# Nanobody mutations against a bacterial PIN domain protein

The target was a bacterial PIN domain-containing protein, possibly one domain of a longer chain. Its binding site was a largely helical surface with hydrophobic residues flanked by charged ones.

Target sequence: MRKSIYLDINIVIDILDTNRPNSQSAKALLKHLSYENIKIVISEDMLSTIFYIVKNKQAVLEFFQLIQKRWLISPFGQDVIKEAIKLSLAKNLDFEDTAQCLCAKENGCMALITNDHRFYDCGIKQYTSDEALKNISTFH

Starting nanobody, 116 residues: EVQLVESGGGLVQPGRSLTLSCAASGFTIDDYIMGWYRQAPGKQRELVAAIIGDLPIYADSVKGRFTISRDNAKNSIYLQMNSLRPEDTALYYCAAFSTSQLKLYWGQGTQVTVSS

Computed backbone of the complex, before any changes:
Amino acid sequence: MRKSIYLDINIVIDILDTNRPNSQSAKALLKHLSYENIKIVISEDMLSTIFYIVKNKQAVLEFFQLIQKRWLISPFGQDVIKEAIKLSLAKNLDFEDTAQCLCAKENGCMALITNDHRFYDCGIKQYTSDEALKNISTFH
Amino acid sequence: EVQLVESGGGLVQPGRSLTLSCAASGFTIDDYIMGWYRQAPGKQRELVAAIIGDLPIYADSVKGRFTISRDNAKNSIYLQMNSLRPEDTALYYCAAFSTSQLKLYWGQGTQVTVSS
């Protein structure tokens, strides 16, 4: 079974914005994941957020066209949303981080990539973009 | 600066094969999403194939007949076109997508004509 990893929305933004401090590591990670034939998973809510914040709408749509045939773009679904709301209310968690982690778990992702050291821990191993690069061989 | 030069187009009979080449200069293709697009007269330009790393992507209309490949040492990509059909007649463009600049760069195109 092909291994899959989930990318936090900020990793995708790092790939698209050279001015962000982690842009180079995120782009290098994308390159290596592509060579290793590792399945990339993101959630579909990211597409609307990226489209909203990025000014060059045509280029963003061209990027989406290219990735949609290779990446798994997963919905959250009612069960993930329900649990994310419950946990966020009970534990004062970031709702978006919680939903992303639960989405990654539901999709059976072996790892979640984020540069936020406070990202919600739902039991999936987390790596920064730099750490994922150093450990790329463990994802095959 | 960024330059893409296509070659290998021509006139062929249906059922025959062609190989298109695209030589890139001014950048390393390894850092871009490389692809082939085509435009038939009176139609919009459409994606034919793209390659990210070693993983190819194909339009449904060409899947099984066309193969995209890359040669990083020659800074080039190729499109092997087998079992050509009249509907494959188009101007074929090499393209490089920069995620950093959110921009597609285009070559001048090479004509492929499949006569029936």
């Amino acid at each position: 079974m092909r291994k899959s990893i989930y990318l936090d929305i900020n990793i995708v933004i790092d790939i698209l914005d050279t001015n962000r401090p982690n842009s180079q590591s995120a782009k290098a990670l994308l390159k290596h994941l592509s060579y290793e034939n590792i399945k990339i998973v993101i959630s579909e809510d990211m597409l609307s957020t990226i489209f909203y914040i990025v000014k060059n709408k045509q280029a963003v749509l061209e990027f989406f066209q290219l990735i949609q045939k290779r990446w798994l773009i997963s919905p959250f679904g009612q069960d993930v949303i329900k649990e994310a709301i419950k946990l966020s209310l009970a534990k004062n968690l970031d709702f978006e981080d919680t939903a992303q982690c639960l989405c990654a778990k539901e999709n059976g992702c072996m790892a979640l990539i984020t540069n936020d050291h406070r990202f919600y821990d739902c039991g999936i191993k987390q790596y920064t973009s730099d750490e994922a690069l150093k450990n790329i061989s463990t994802f095959h | 600066e960024v330059q893409l030069v296509e070659s290998g187009g021509g006139l062929v009979q249906p059922g025959r094969s062609l190989t298109l080449s695209c030589a890139a200069s001014g950048f390393t293709i390894d850092d871009y999403i490389m692809g082939w697009y085509r435009q038939a007269p009176g139609k919009q330009r459409e994606l034919v194939a793209a390659i990210i790393g070693d993983l190819p992507i194909y339009a449904d209309s060409v899947k099984g007949r066309f193969t995209i490949s890359r040669d990083n040492a020659k800074n080039s990509i190729y499109l092997q076109m087998n079992s050509l059909r009249p509907e494959d007649t188009a101007l074929y463009y090499c393209a490089a997508f920069s995620t950093s600049q959110l921009k597609l760069y285009w070559g001048q195109g090479t004509q492929v004509t499949v006569s029936s």

Numbering is sequential along each chain and follows no antibody scheme. All structures and binding changes here were predicted by computation, not observed.

At the start, CDR1 lay against target K31, Y35 and L66, and CDR2 reached target Y35, N37, K69 and R70. CDR3 covered a patch including target I15, L16, A59 and F63.

1. D30→Y replaced a CDR1 aspartate that formed a salt bridge with target K31 and a hydrogen bond with target Y35. When it entered the working design, predicted binding declined sharply. The variant could not be placed reliably, but losing the charge opposite the lysine was a plausible cause.

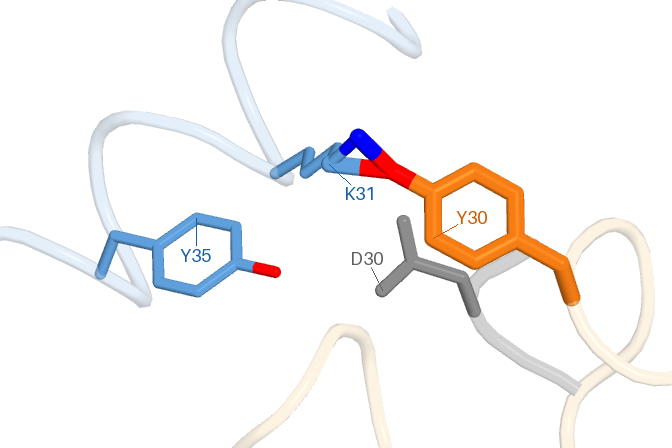
D30→Y beside target K31 and Y35, with the old side chain gray, the new one orange and target residues blue. The close-ups each come from a single predicted structure, whose polar contacts are dashed; the description keeps to bonds found in a majority of the models.

2. F97→L removed a CDR3 ring that rested on target A59, F63 and L66. Once leucine was in the sequence, computed affinity was far lower. No dependable pose emerged; leucine was probably too small to cover the same surface.

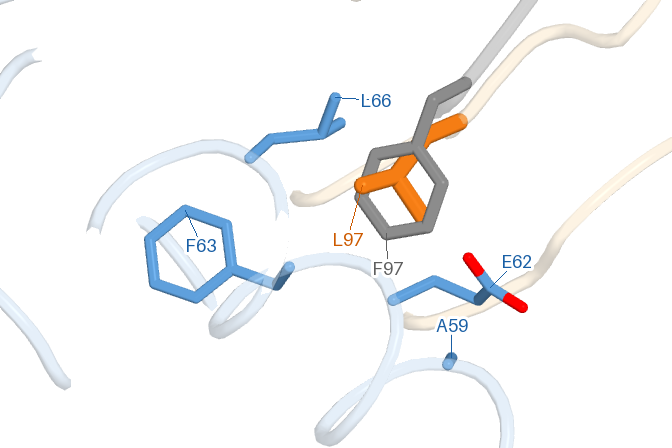
F97→L with target A59, E62, F63 and L66.

3. I33→L changed a CDR1 contact with target L66, while L102→T changed a CDR3 residue that touched target L16 and A59 and made a backbone hydrogen bond to target N56. In the model, the pair left the nanobody much worse at binding. Its placement was uncertain, and either mutation could have disturbed the hydrophobic fit.

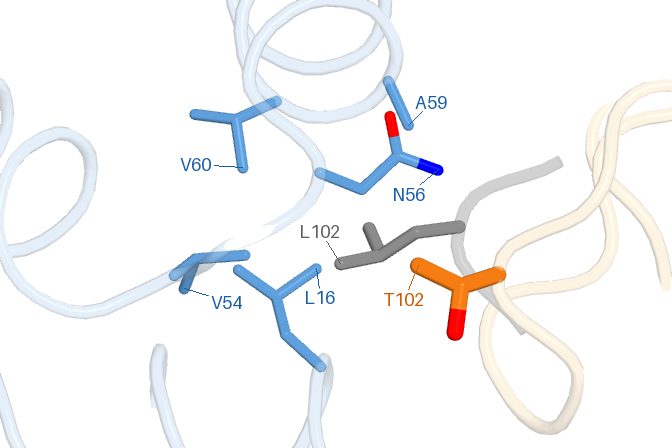
L102→T laid onto the earlier pose, with target L16, V54, N56, A59 and V60.

4. D31→A removed a salt bridge to target K31, and F97→N replaced the ring on target A59, F63 and L66. Following these mutations, the modelled complex was far less stable, with no trustworthy geometry. Given variant 2, losing the ring may have been enough, although the alanine's share was unknown.

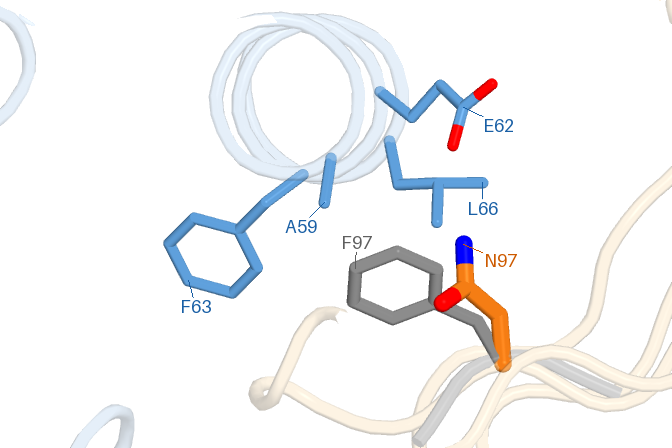
F97→N laid onto the earlier pose, with target A59, E62, F63 and L66.

5. G53→D altered a CDR2 glycine that grazed target S34 and Y35, and L102→M altered the leucine on target L16 and A59. This variant's predicted binding was weaker than the working design's. Without a reliable pose, the effects of the added charge and the more flexible methionine remained unclear.

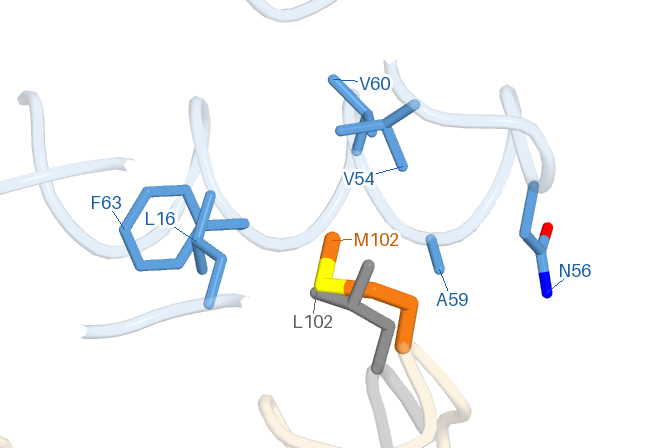
L102→M among target L16, V54, A59, V60 and F63.

6. D30→Q neutralized the partner of target K31 and Y35, while I52→K replaced a CDR2 residue in slight contact with target S34, L66 and R70. As a result, expected affinity decreased greatly, and no convincing pose was found. A lost salt bridge and a new positive charge near an arginine could both have contributed.

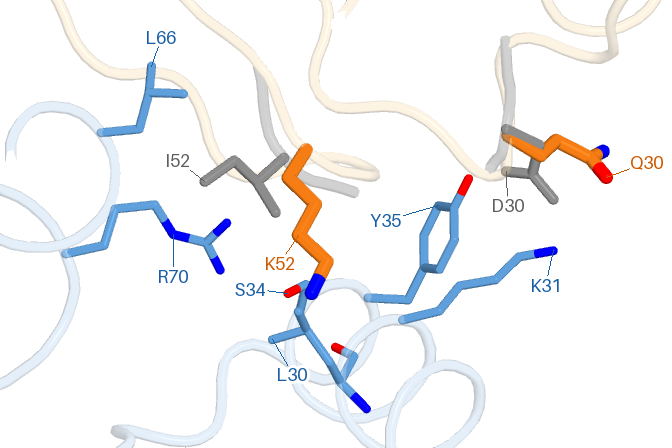
I52→K and D30→Q laid onto the earlier pose, with target K31, S34, Y35, L66 and R70.

7. A50→L enlarged a CDR2 residue that scarcely reached target L66, and T99→W enlarged a CDR3 residue set against target I15, L16 and F63. When both were introduced, predicted binding fell steeply. Crowding was a reasonable guess, though there was no secure structure to confirm it.

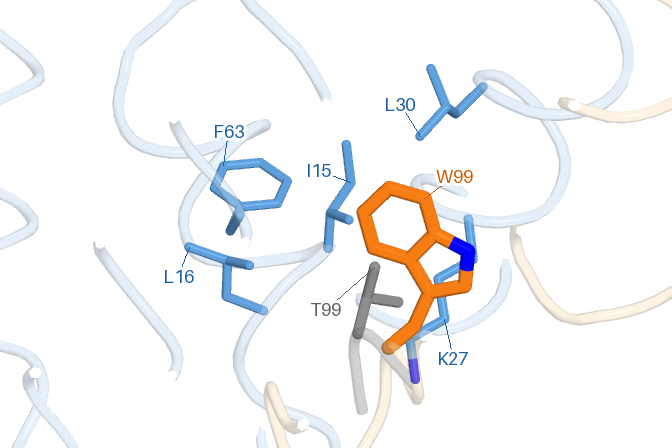
T99→W with target I15, L16, K27, L30 and F63.

8. S100→G removed a CDR3 serine that hydrogen-bonded to target K27. With glycine in place, computed affinity was higher, and this became the working design. G100 made backbone-to-backbone hydrogen bonds with target I15 and T18, and binder T99 gained a bond to the backbone of target I15, although binder L55 left target N37. Glycine's small size and conformational freedom probably let the two main chains meet.

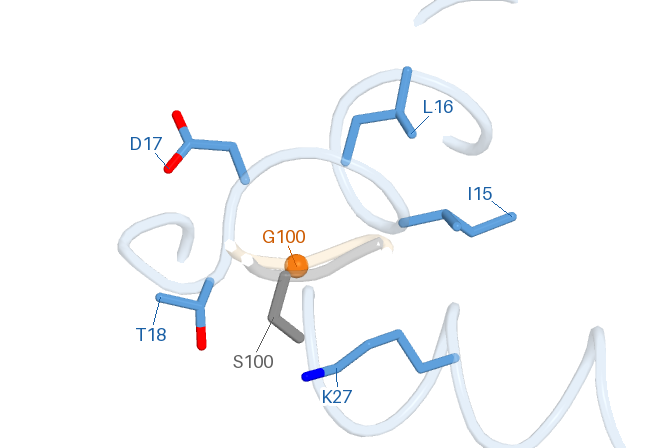
S100→G beside target I15, L16, D17, T18 and K27.

9. G53→F added a ring where glycine had brushed target S34 and Y35, and L104→I changed a CDR3 contact with target E62. The modelled complex was then more stable, and both mutations were kept. F53 lay against target L30, K31, F63 and W71, with a backbone hydrogen bond to target S34, while I104 stayed on target E62. Binder I52 settled onto target L66 and I67, though CDR1 lost a salt bridge and its hydrogen bond to target Y35. The new aromatic packing was a plausible explanation, but neither mutation was tested alone.

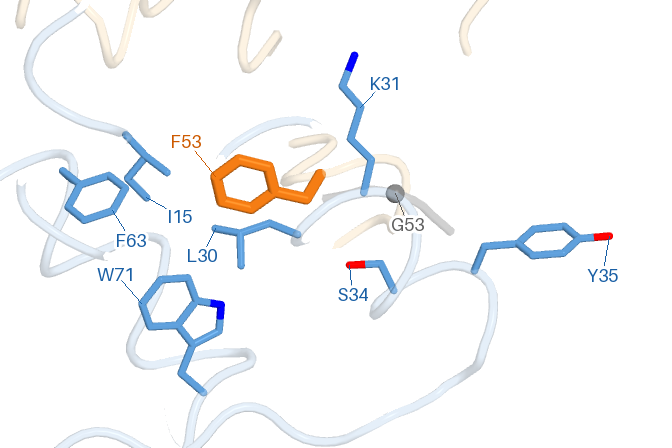
G53→F among target L30, K31, S34, F63 and W71.

10. I57→T changed a CDR2 residue on target L66, K69 and R70, and L102→D changed the leucine now seated on target V54, A59 and V60. The model rated this nanobody a much poorer binder. The pose shifted, leaving T57 with only target L66 and D102 against target K55. A carboxylate presumably suited the leucine's hydrophobic site badly, although threonine also gave up contacts.

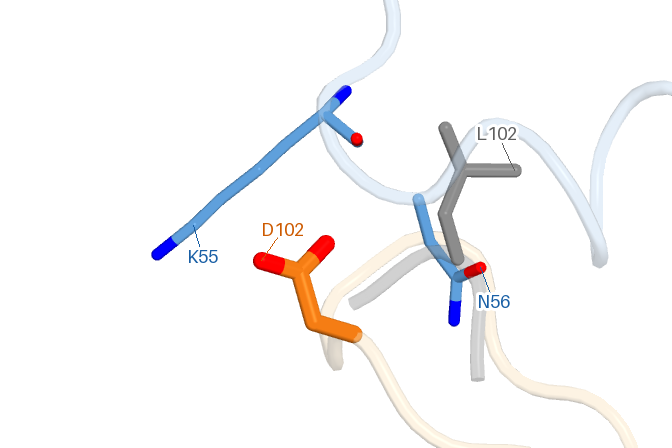
L102→D with target K55 and N56, the old binder laid onto the new pose.

11. K103→I replaced a CDR3 lysine that only skimmed target A59. Predicted binding was about on par with the working design, which stayed unchanged. Isoleucine made the same marginal contact, suggesting that this side chain contributed little.

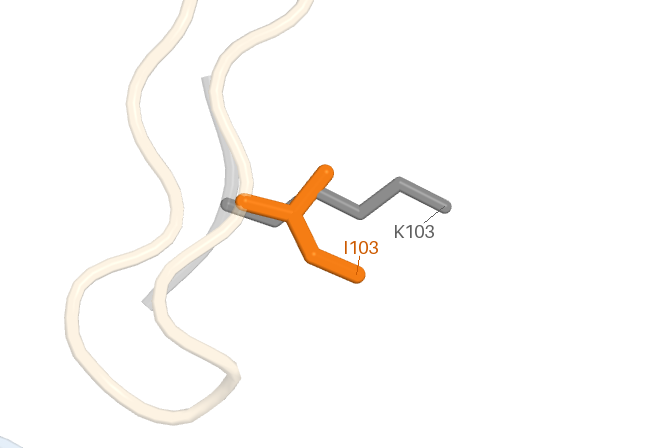
K103→I, with no target residue close enough to be drawn.

12. I52→L reshaped the side chain on target L66 and I67, and came with K103→I near target A59. Expected affinity increased, and both were carried forward. L52 kept the same partners, I103 had no steady contact, and binder L55 lost its contact with target S34. Since K103→I alone had been neutral, the leucine was the likelier source, but the contacts did not explain the gain.

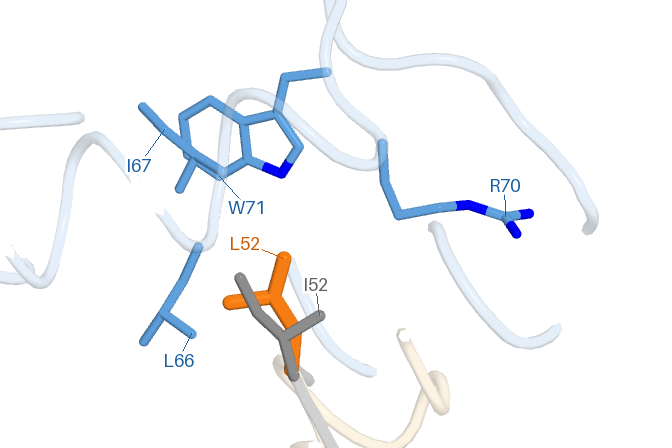
I52→L with target L66, I67, R70 and W71.

13. G100→Y replaced the glycine bonded to the backbone of target I15 and T18. When it was introduced, predicted binding dropped sharply. Y100 lost those bonds and touched target N19, binder T99 met target K27, and binder I33, L52 and F53 lost packing on target L66 or F63. The ring apparently prevented the close backbone approach, with effects across the interface.

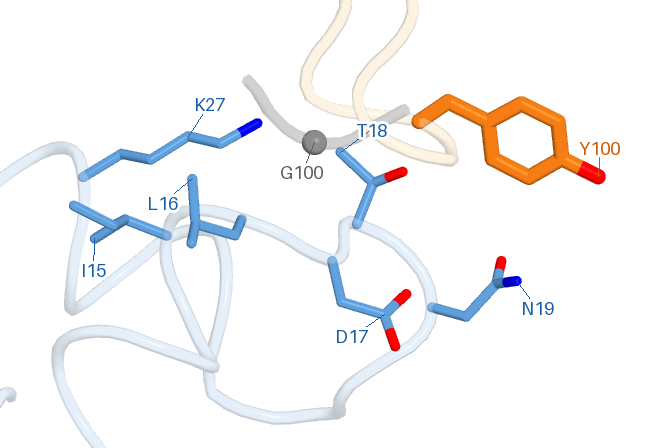
G100→Y beside target I15, T18, N19 and K27.

14. F97→L was tried again, with the ring now contacting target A59, E62, F63 and L66. With leucine present, computed affinity was lower. L97 reached only target F63, and a salt bridge between binder D60 and target K69 disappeared. This supported the idea that the position needed the ring's breadth.

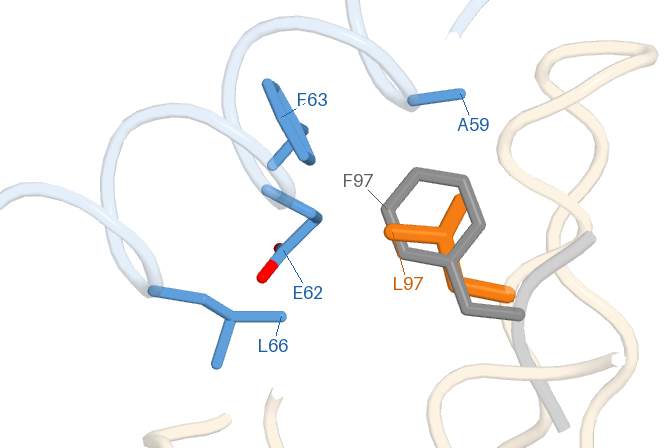
F97→L with target A59, E62, F63 and L66.

15. D54→F changed a CDR2 contact with target K31, and L102→D again replaced the leucine on target V54, A59 and V60. Following these mutations, the modelled complex was much less stable. F54 stayed on target K31, while D102 left the hydrophobic patch and bonded to the backbone of target K55 and N56. Binder D30 lost its salt bridge to target K31, and binder D31 gained one to target K27. The new polar contacts probably could not repay the lost packing, though F54 may have shared the blame.

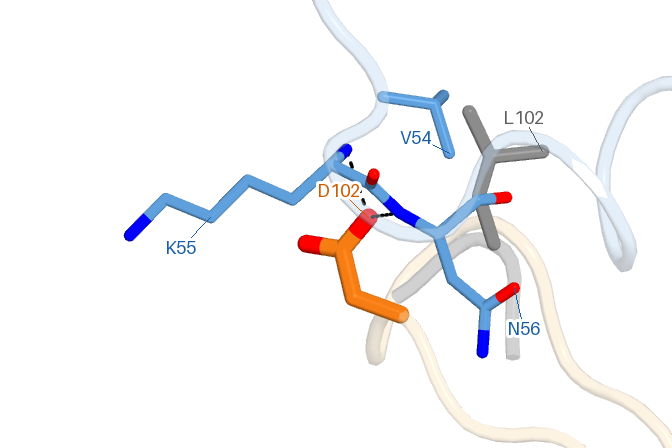
L102→D with target V54, K55 and N56, the old binder laid onto the new pose.

16. P56→Q altered a CDR2 proline lightly touching target R70, and G100→R altered the glycine paired with target I15 and T18. This variant's predicted binding was far weaker than the working design's. It had no reliable pose, but the result fitted the earlier preference for glycine over serine and tyrosine, without ruling out harm from the glutamine.

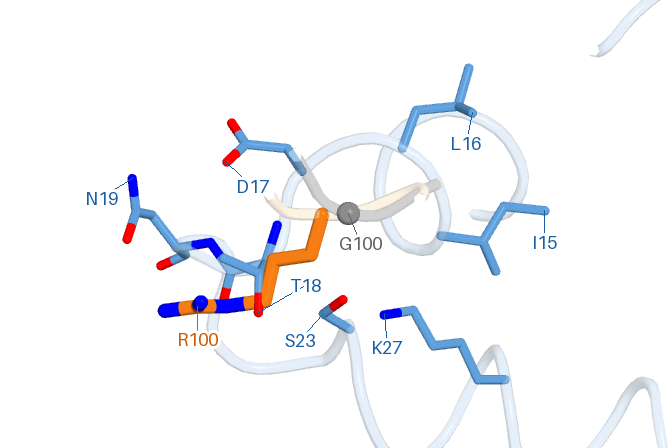
G100→R laid onto the earlier pose, with target I15, D17, T18, N19 and K27.

17. L55→W enlarged a CDR2 residue on target R70, and I57→V trimmed one on target L66, K69 and R70. As a result, expected affinity rose, and both were kept. W55 spread across target L30, S34, I40, R70 and W71 and hydrogen-bonded to target N37, while V57 retained target K69 and R70. Binder D31 regained its salt bridge to target K31, and framework L47 picked up target Q65 and K69, though binder F53 lost its contact with target F63 and its bond to target S34. Tryptophan may have filled space that leucine left open, but its effect was not separated from valine's.

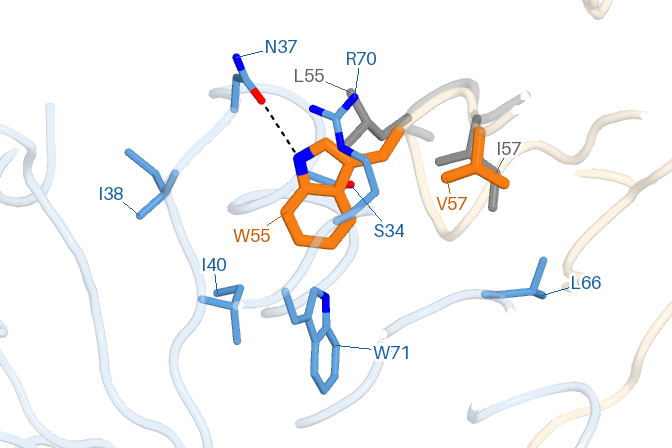
L55→W and I57→V with target S34, N37, I40, L66, R70 and W71.

The best design was variant 17, carrying I52→L, G53→F, L55→W, I57→V, S100→G, K103→I and L104→I. It was predicted to bind far better than the start, and its interface was modelled with confidence.

Final sequence: EVQLVESGGGLVQPGRSLTLSCAASGFTIDDYIMGWYRQAPGKQRELVAAILFDWPVYADSVKGRFTISRDNAKNSIYLQMNSLRPEDTALYYCAAFSTGQLIIYWGQGTQVTVSS

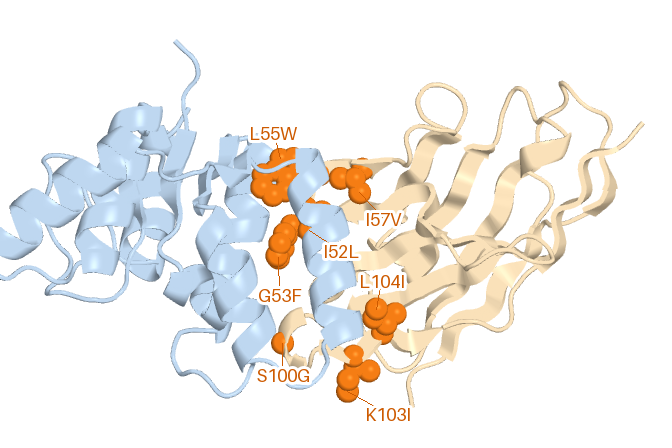
The final complex, with the target pale blue, the binder pale orange and side chains that differ from the start as orange spheres.

Against this target, the predictions favored broad hydrophobic coverage supported by polar contacts. In CDR3, that meant a ring at 97 over target A59 and F63, a small T99, and glycine at 100 for backbone pairing with target I15 and T18. Leucine appeared to suit 102, on target V54, A59 and V60, although it was never changed alone. In CDR2, the favored combination was aliphatic residues at 52 and 57 along the target's L66 to R70 stretch, with aromatics at 53 and 55 near target L30. In CDR1, an aspartate at 30 complemented target K31.

The predictions argued against shrinking binder F97, adding a side chain at 100 or removing the charge at 30. Less directly, paired mutations warned against polar residues at 102, lysine at 52 and extra bulk at 50 and 99.